# Mutating a minibinder against a Terrisporobacter helix-turn-helix protein

The target is a helix-turn-helix domain-containing protein from Terrisporobacter, or possibly one domain of it.

Target sequence: MKNNLKALRSKFDFTQQDIADYIGISKTTYQYKEAGEKQFKVNEAKKISELFNMTIDDIFFGEQVIFK

Starting minibinder: MEKYSLKERVEILKNLIEDFFDEVYSDKGKSGLSPDQLKALESFRDLYNSVDASTATEEQLKIHSSLANQAVKFLSQ

Structure prediction before any mutation:
């Protein structure tokens, strides 16, 4: 995973531990997933989407879906 | 910041979709999906499994993104 999630986390001043606690995984596991070495489970991605109030596309890719 | 390539976006979406189906099959009937909705999602799963991320088109990306968003929405209900 590229820096989109890392950048969002920094923007909201969350630590890796903060997000790991919210989604219910260890900090070490979160670090692997944020770095793209392991993949987020869909339930973890759902919780991250809720935490940032953003879609999966916005969180991980940093792009907006344009329908306008 | 560095943008995700088409290949990388397809890979991420395929992984999320696969994990969704692992969740649904490991816990049969808890998804809240109708049989018709599950059949539709399985058809999209078959479609995404046929796509090589290294050669994926923008159209295939849109299909994978739609499926991933539907999966997340169903888990949120």
């Amino acid at each position: 995973m590229k820096n989109n999630l890392k950048a969002l986390r920094s923007k909201f001043d969350f630590t890796q531990q903060d997000i790991a606690d919210y989604i219910g995984i260890s900090k070490t596991t979160y670090q692997y997933k944020e770095a793209g070495e392991k993949q987020f489970k869909v339930n973890e991605a759902k919780k991250i989407s809720e935490l940032f109030n953003m879609t999966i596309d916005d969180i991980f890719f940093g792009e907006q879906v344009i329908f306008k | 910041m560095e943008k995700y390539s088409l290949k990388e976006r397809v890979e991420i979406l395929k992984n999320l979709i696969e994990d969704f189906f692992d969740e649904v099959y490991s816990d049969k009937g808890k998804s809240g999906l109708s049989p018709d909705q599950l059949k539709a999602l399985e058809s999209f799963r078959d479609l995404y499994n046929s796509v090589d991320a290294s050669t994926a088109t923008e159209e295939q990306l849109k299909i994978h993104s739609s499926l991933a968003n539907q999966a997340v929405k169903f888990l949120s209900q």

Every structure and every effect on binding below is a computational prediction, not a measurement.

1. In what direction, if any, would mutating the binder's leucine 16 to phenylalanine and serine 76 to isoleucine move predicted binding? Result: It stays about where it is. The mutations add hydrophobic bulk to helices 1 and 4, but neither this variant nor the starting design docks convincingly, so there are no contacts to compare. The starting design remains our template, the best design so far.

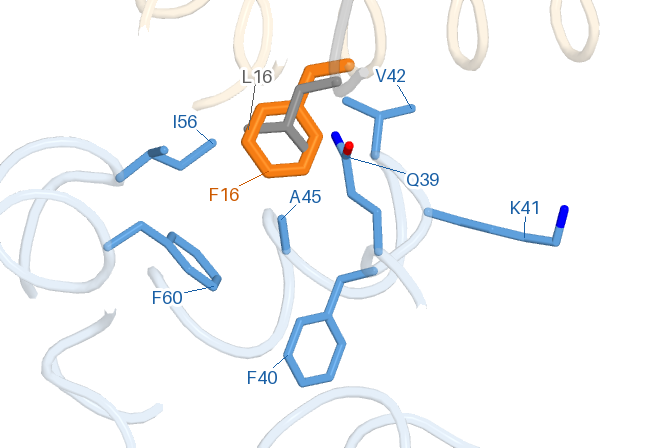
Leucine 16 to phenylalanine, with the old side chain gray, the new one orange and target residues, including Val42 and Ile56, blue. These views use one predicted model apiece and draw its polar contacts as dashes; a bond that most other predictions lack is treated as absent in the text.

2. Is changing glutamate 2 to arginine and isoleucine 12 to methionine a predicted upgrade? Result: No, a downgrade. One mutation reverses a charge in the opening loop, and the other puts a more flexible side chain on helix 1. With neither design reliably placed on the target, contacts cannot explain the decline.

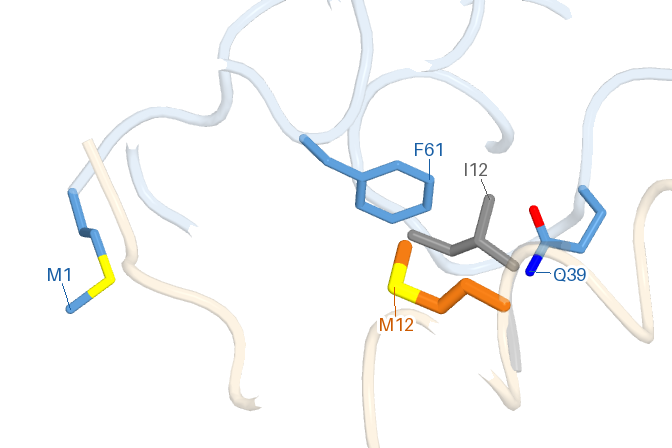
Isoleucine 12 to methionine, near target Met1, Gln39 and Phe61.

3. Which label fits the predicted effect of arginine 9 to lysine: beneficial, detrimental or neutral? Result: Beneficial. The binder now settles into a definite position, with Lys9 on helix 1 resting against target Phe61. Lysine keeps the positive charge, and its slimmer tip may let its hydrocarbon stem fit better beside the ring. This variant becomes the template.

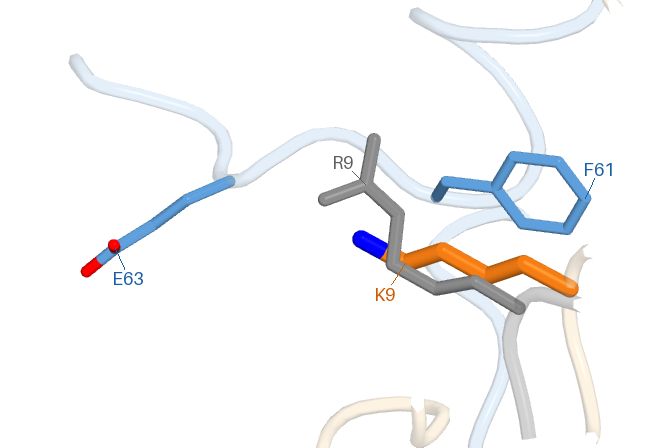
Arginine 9 to lysine, near target Phe61 and Glu63.

4. Suppose someone changes leucine 13 to tyrosine and aspartate 19 to serine. Would that upgrade predicted binding? Result: No, it is a large downgrade. In the template's helix 1, Leu13 leans on target Phe61, while Asp19 lies against target Lys41 and Val42 and hydrogen-bonds to the latter's backbone. The variant has no dependable placement. Serine may be too short for that bond, or tyrosine too bulky for its site.

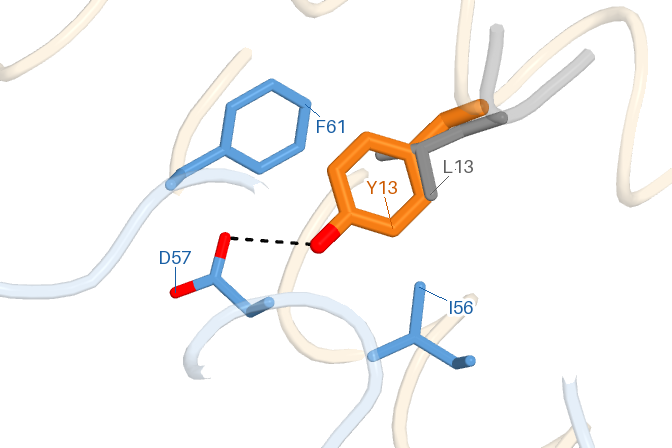
Leucine 13 to tyrosine, near target Ile56, Asp57 and Phe61.

5. If we mutate tyrosine 4 to phenylalanine and leucine 16 to proline, should we expect improvement? Result: No, expect a steep decline. The template's loop residue Tyr4 nestles against target Lys2, Asn3 and Phe61, and Leu16 meets target Val42. The variant no longer docks clearly. Proline probably disrupts helix 1, though losing the tyrosine hydroxyl may also matter.

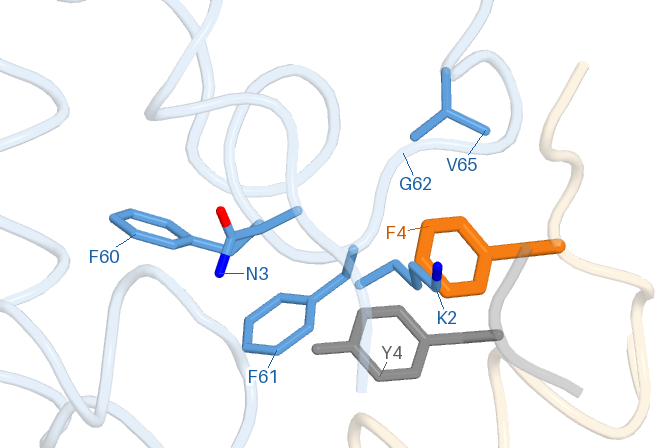
Tyrosine 4 to phenylalanine, near target Lys2, Asn3, Phe60 and Phe61.

6. Would you expect tyrosine 4 to phenylalanine with glutamate 8 to asparagine to help the binder engage? Result: No, the pair should hinder engagement. Glu8 on helix 1 forms a salt bridge with target Lys2, which binder Tyr4 also contacts. Neutral asparagine cannot keep that charge pairing, which may help explain why this variant's placement is uncertain.

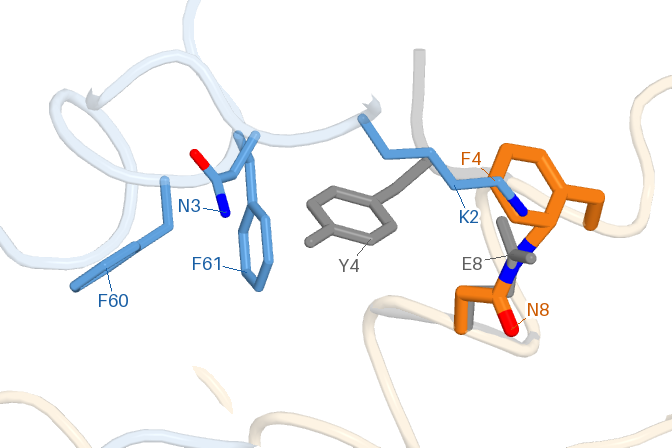
Tyrosine 4 to phenylalanine and glutamate 8 to asparagine, overlaid on the template's pose near target Lys2, Asn3 and Phe61.

7. Which way, if any, would leucine 16 to asparagine and glutamate 23 to serine move predicted binding? Result: Sharply downward. On the template's helix 1, Leu16 sits against target Val42, and Glu23 grazes target Val42 and Asn43. The variant finds no clear binding position. Polar asparagine plausibly suits this greasy patch poorly, but its effect cannot be separated from the serine's.

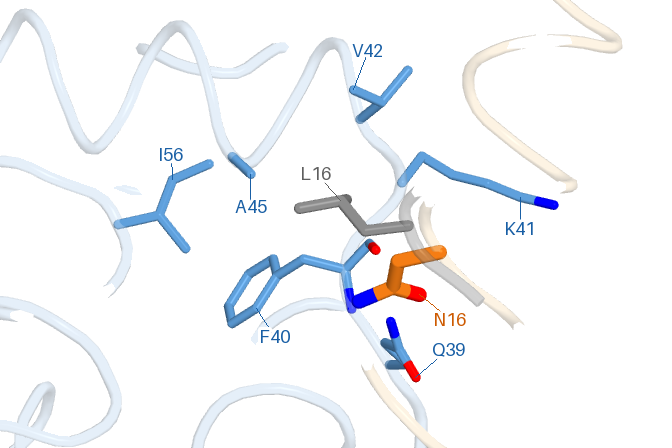
Leucine 16 to asparagine, overlaid on the template's pose near target Val42, Ala45 and Ile56.

8. Is glutamate 8 to serine a predicted upgrade? Result: No, a large downgrade. Serine has neither the charge nor the reach for the salt bridge to target Lys2, and the docking becomes unreliable. Because this mutation comes alone, it is good evidence that this template depends on Glu8, probably through that bridge.

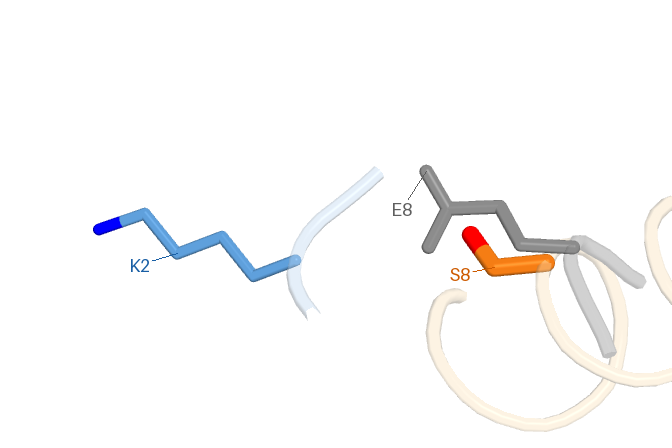
Glutamate 8 to serine, near target Lys2.

9. Are isoleucine 12 to leucine and serine 76 to glutamate together predicted to be beneficial, detrimental or neutral? Result: Strongly detrimental. The template's Ile12 fits against target Gln39 and Phe61, with a backbone hydrogen bond to Gln39, while Ser76 brushes target Lys46. The variant cannot be placed with confidence. Leucine's different branching may spoil the fit, or glutamate may be unwelcome at the end of helix 4.

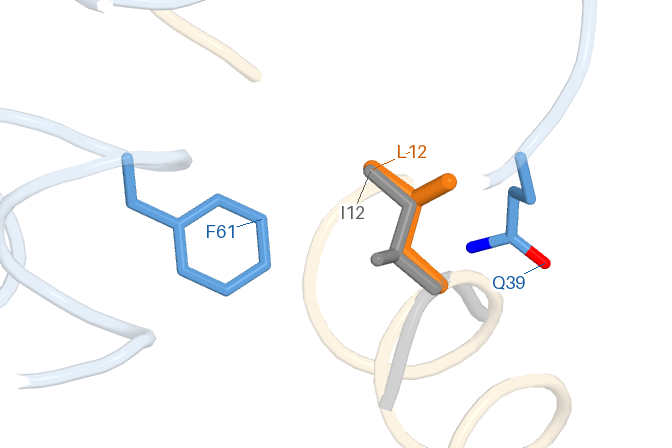
Isoleucine 12 to leucine, near target Gln39 and Phe61.

10. Suppose we change glutamine 60 to threonine and serine 76 to alanine. Would that upgrade predicted binding? Result: Yes, a large upgrade. Both sit on helix 4. Position 60 makes no lasting target contact before or after, and Ala76 lightly touches target Glu50 as well as Lys46. Binder Leu16 actually loosens from target Val42, so contacts hardly explain the gain. Alanine may stabilize the helix, but either mutation could be responsible. Both join the template.

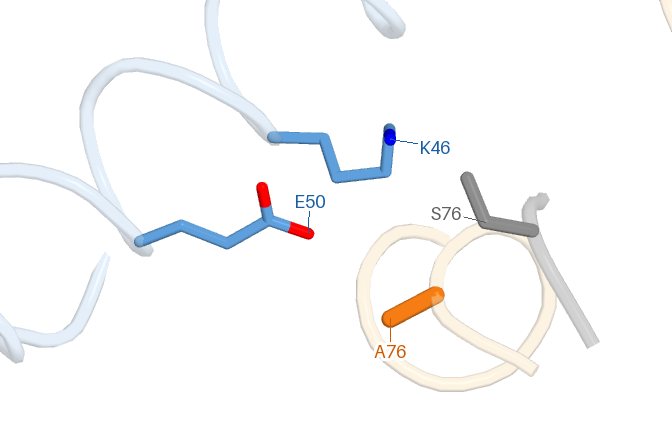
Serine 76 to alanine, near target Lys46 and Glu50.

11. If we introduce leucine 13 to tyrosine and asparagine 69 to glutamine, should the binder improve? Result: No, expect a decline. Tyr13 keeps leucine's contact with target Phe61 and adds a hydrogen bond to target Asp57. On helix 4, Gln69 also bonds to Asp57, where asparagine only skims target residues 55 to 57. Extra hydrogen bonds may not repay the cost of taking polar groups out of water.

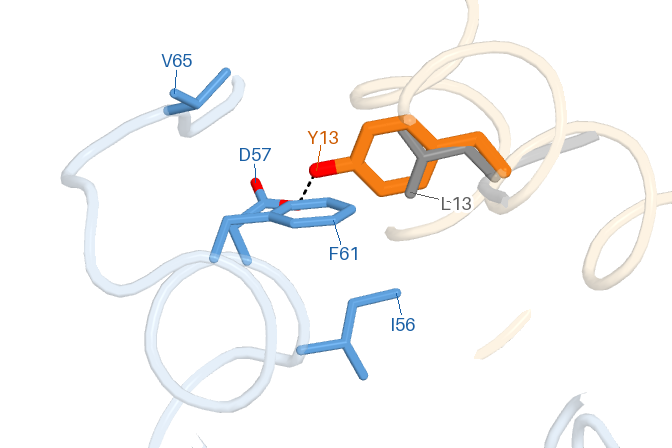
Leucine 13 to tyrosine, near target Ile56, Asp57, Phe61 and Val65.

12. Would you expect serine 5 to threonine and phenylalanine 21 to isoleucine to help engagement? Result: No, predicted engagement seems unaffected. Neither position 5 in the loop nor position 21 on helix 1 holds a consistent target contact in either design, which probably explains the tolerance. The template stays as it is.

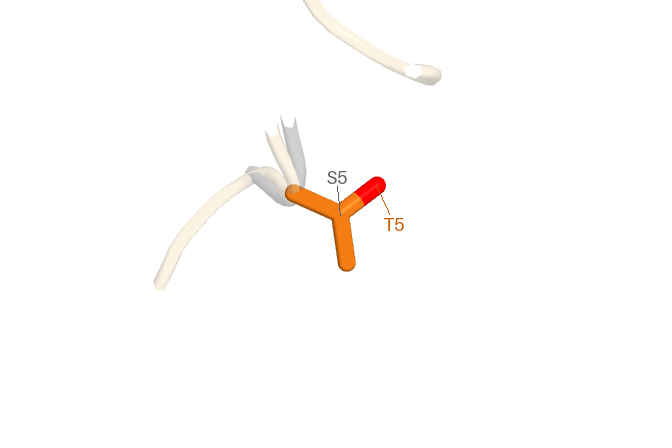
Serine 5 to threonine, with no target residue close enough to draw.

13. In what direction, if any, would lysine 62 to tyrosine and leucine 75 to isoleucine move predicted binding? Result: Far downward. Position 62 stays off the interface, and Ile75 meets target Val42 and Lys46 as leucine does, so the contacts offer no clear explanation. Both new residues favor helices less than those they replace, which might unsettle helix 4.

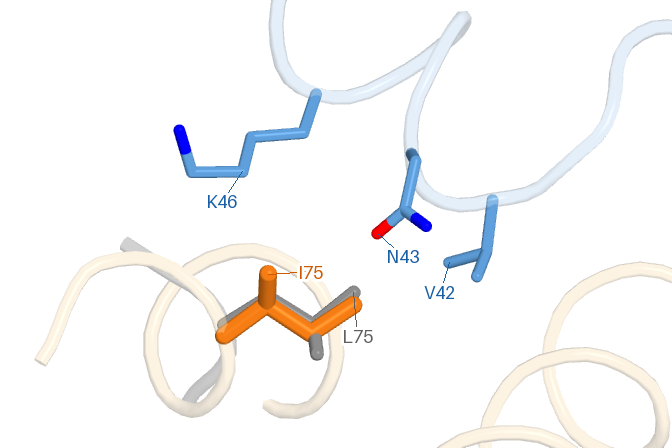
Leucine 75 to isoleucine, near target Val42, Asn43 and Lys46.

14. Is leucine 13 to isoleucine with glutamate 59 to tryptophan a predicted upgrade? Result: No, a downgrade. Ile13 still reaches target Phe61, and position 59 on helix 4 has no stable target partner either way. Elsewhere, binder Ser65 stays against target Asp57 but loses its hydrogen bond to it, suggesting a small, unfavorable shift in the fit.

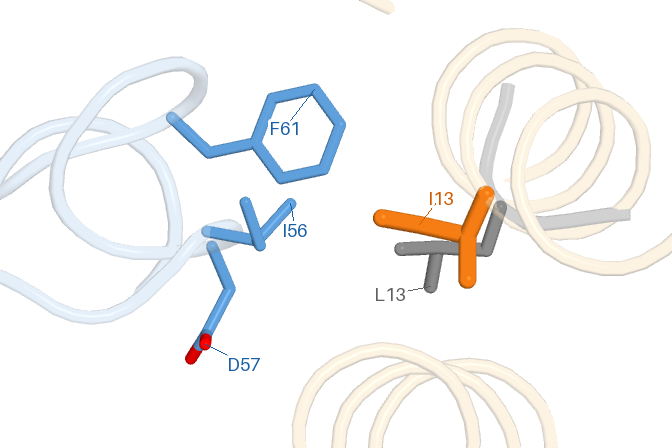
Leucine 13 to isoleucine, near target Ile56, Asp57 and Phe61.

15. Which predicted label suits glutamate 2 to methionine with leucine 16 to isoleucine: beneficial, detrimental or neutral? Result: Detrimental. Glancing contacts become firmer, with binder Met2 against target Lys2 and binder Ile16 against target Val42 and Ile56. However, binder Glu8 loses its salt bridge to Lys2, and that may outweigh the added packing.

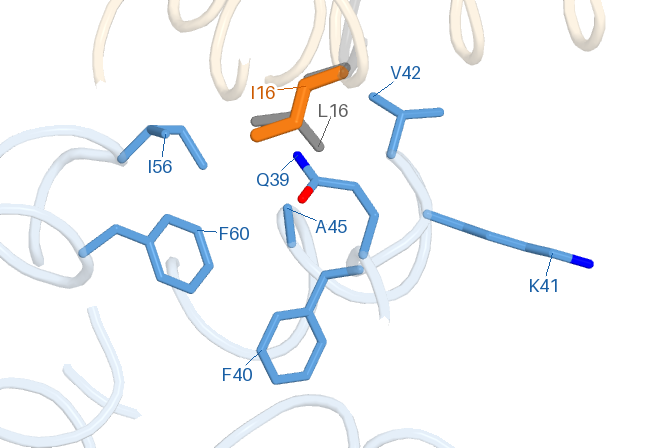
Leucine 16 to isoleucine, near target Val42, Ala45 and Ile56.

16. Suppose someone changes tyrosine 4 to isoleucine and glutamate 8 to arginine. Would that upgrade predicted binding? Result: No, a downgrade. Ile4 keeps tyrosine's contact with target Lys2 but gives up Asn3 and Phe61. Arg8 trades the Lys2 salt bridge for a faint touch on target Gly36. Both the lost ring and the reversed charge are plausible causes.

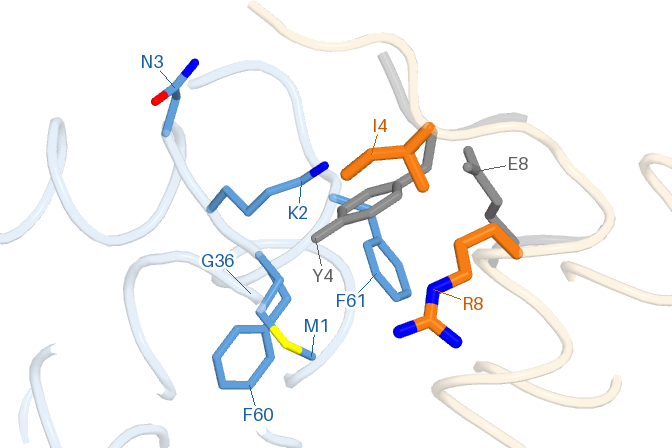
Tyrosine 4 to isoleucine and glutamate 8 to arginine, near target Lys2, Asn3, Gly36 and Phe61.

17. If we introduce methionine 1 to serine and asparagine 69 to glutamine, should the binder improve? Result: Yes, improvement is expected. Where Asn69 makes only light contact, the longer Gln69 lies against target Thr55 and hydrogen-bonds to the backbone of target Ile56. In the loop, Ser1 brushes target Met1 and Gln64, whereas methionine has no regular partner. Glutamine's reach may help, but it is never tested alone, and in variant 11 it accompanies a decline. Both mutations enter the template.

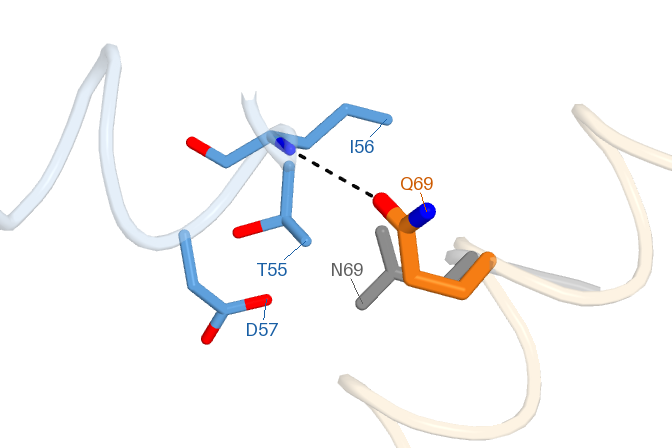
Asparagine 69 to glutamine, near target Thr55, Ile56 and Asp57.

18. Would you expect leucine 13 to tyrosine and phenylalanine 44 to isoleucine to help engagement? Result: No, they should hinder it. Position 44 on helix 3 remains outside the interface. Tyr13 keeps target Phe61, adds Ile56 and hydrogen-bonds to Asp57. Meanwhile, target Ile56 loses its packing with binder Leu16 and its bond to binder Gln69, and binder Asp19 loosens from target Val42. The larger ring may be displacing its neighbors.

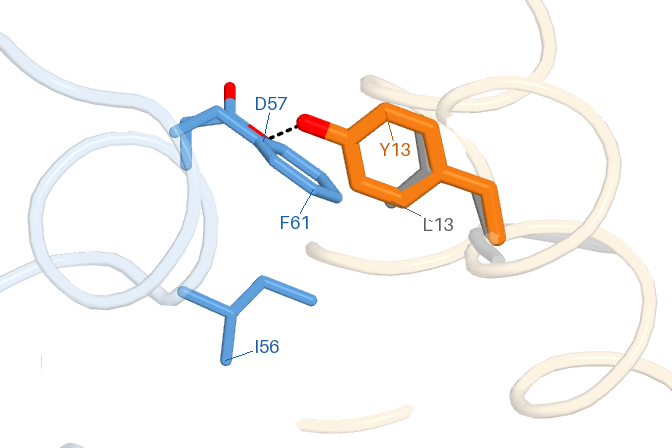
Leucine 13 to tyrosine, alongside target Ile56, Asp57 and Phe61.

The best design overall is variant 17, which has a confidently modelled interface and is predicted to bind far better than the start. It carries methionine 1 to serine, arginine 9 to lysine, glutamine 60 to threonine, asparagine 69 to glutamine and serine 76 to alanine.

Final sequence: SEKYSLKEKVEILKNLIEDFFDEVYSDKGKSGLSPDQLKALESFRDLYNSVDASTATEETLKIHSSLAQQAVKFLAQ

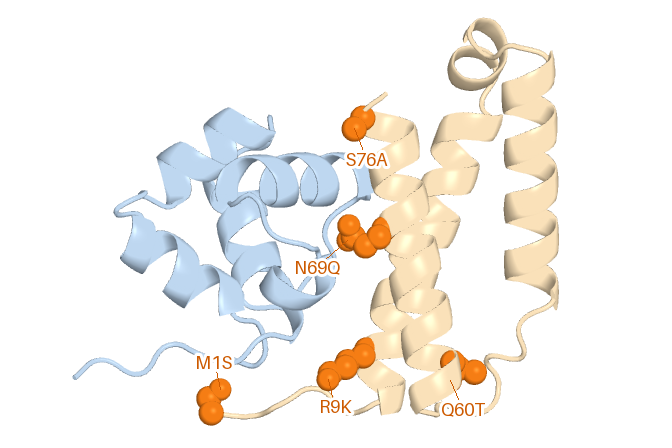
The final complex, with the target pale blue, the binder pale orange and side chains that differ from the start as orange spheres.

So what does this target want? The predictions favor covering two hydrophobic patches. Target Phe61 takes the binder's aromatic Tyr4, the stem of Lys9 and the aliphatic Ile12 and Leu13. The patch around target Val42 and Ile56 takes the nonpolar Leu16, Phe20, Val72 and Leu75. Polar binder residues complete the fit: acidic Glu8 pairs with target Lys2, while Asp19, Glu23, Ser65 and Gln69 hydrogen-bond to the target's Val42 backbone, Asn43, Asp57 and Ile56 backbone, respectively. Lys9 and Glu8 have the support of single mutations, while Thr60 and Ala76 are favored as a pair.

The predictions disfavor removing the negative charge at binder position 8. With less certainty, since these mutations come in pairs, they also disfavor tyrosine at 13, proline or asparagine at 16, replacing Tyr4, and even exchanging leucine and isoleucine at 12, 13, 16 or 75.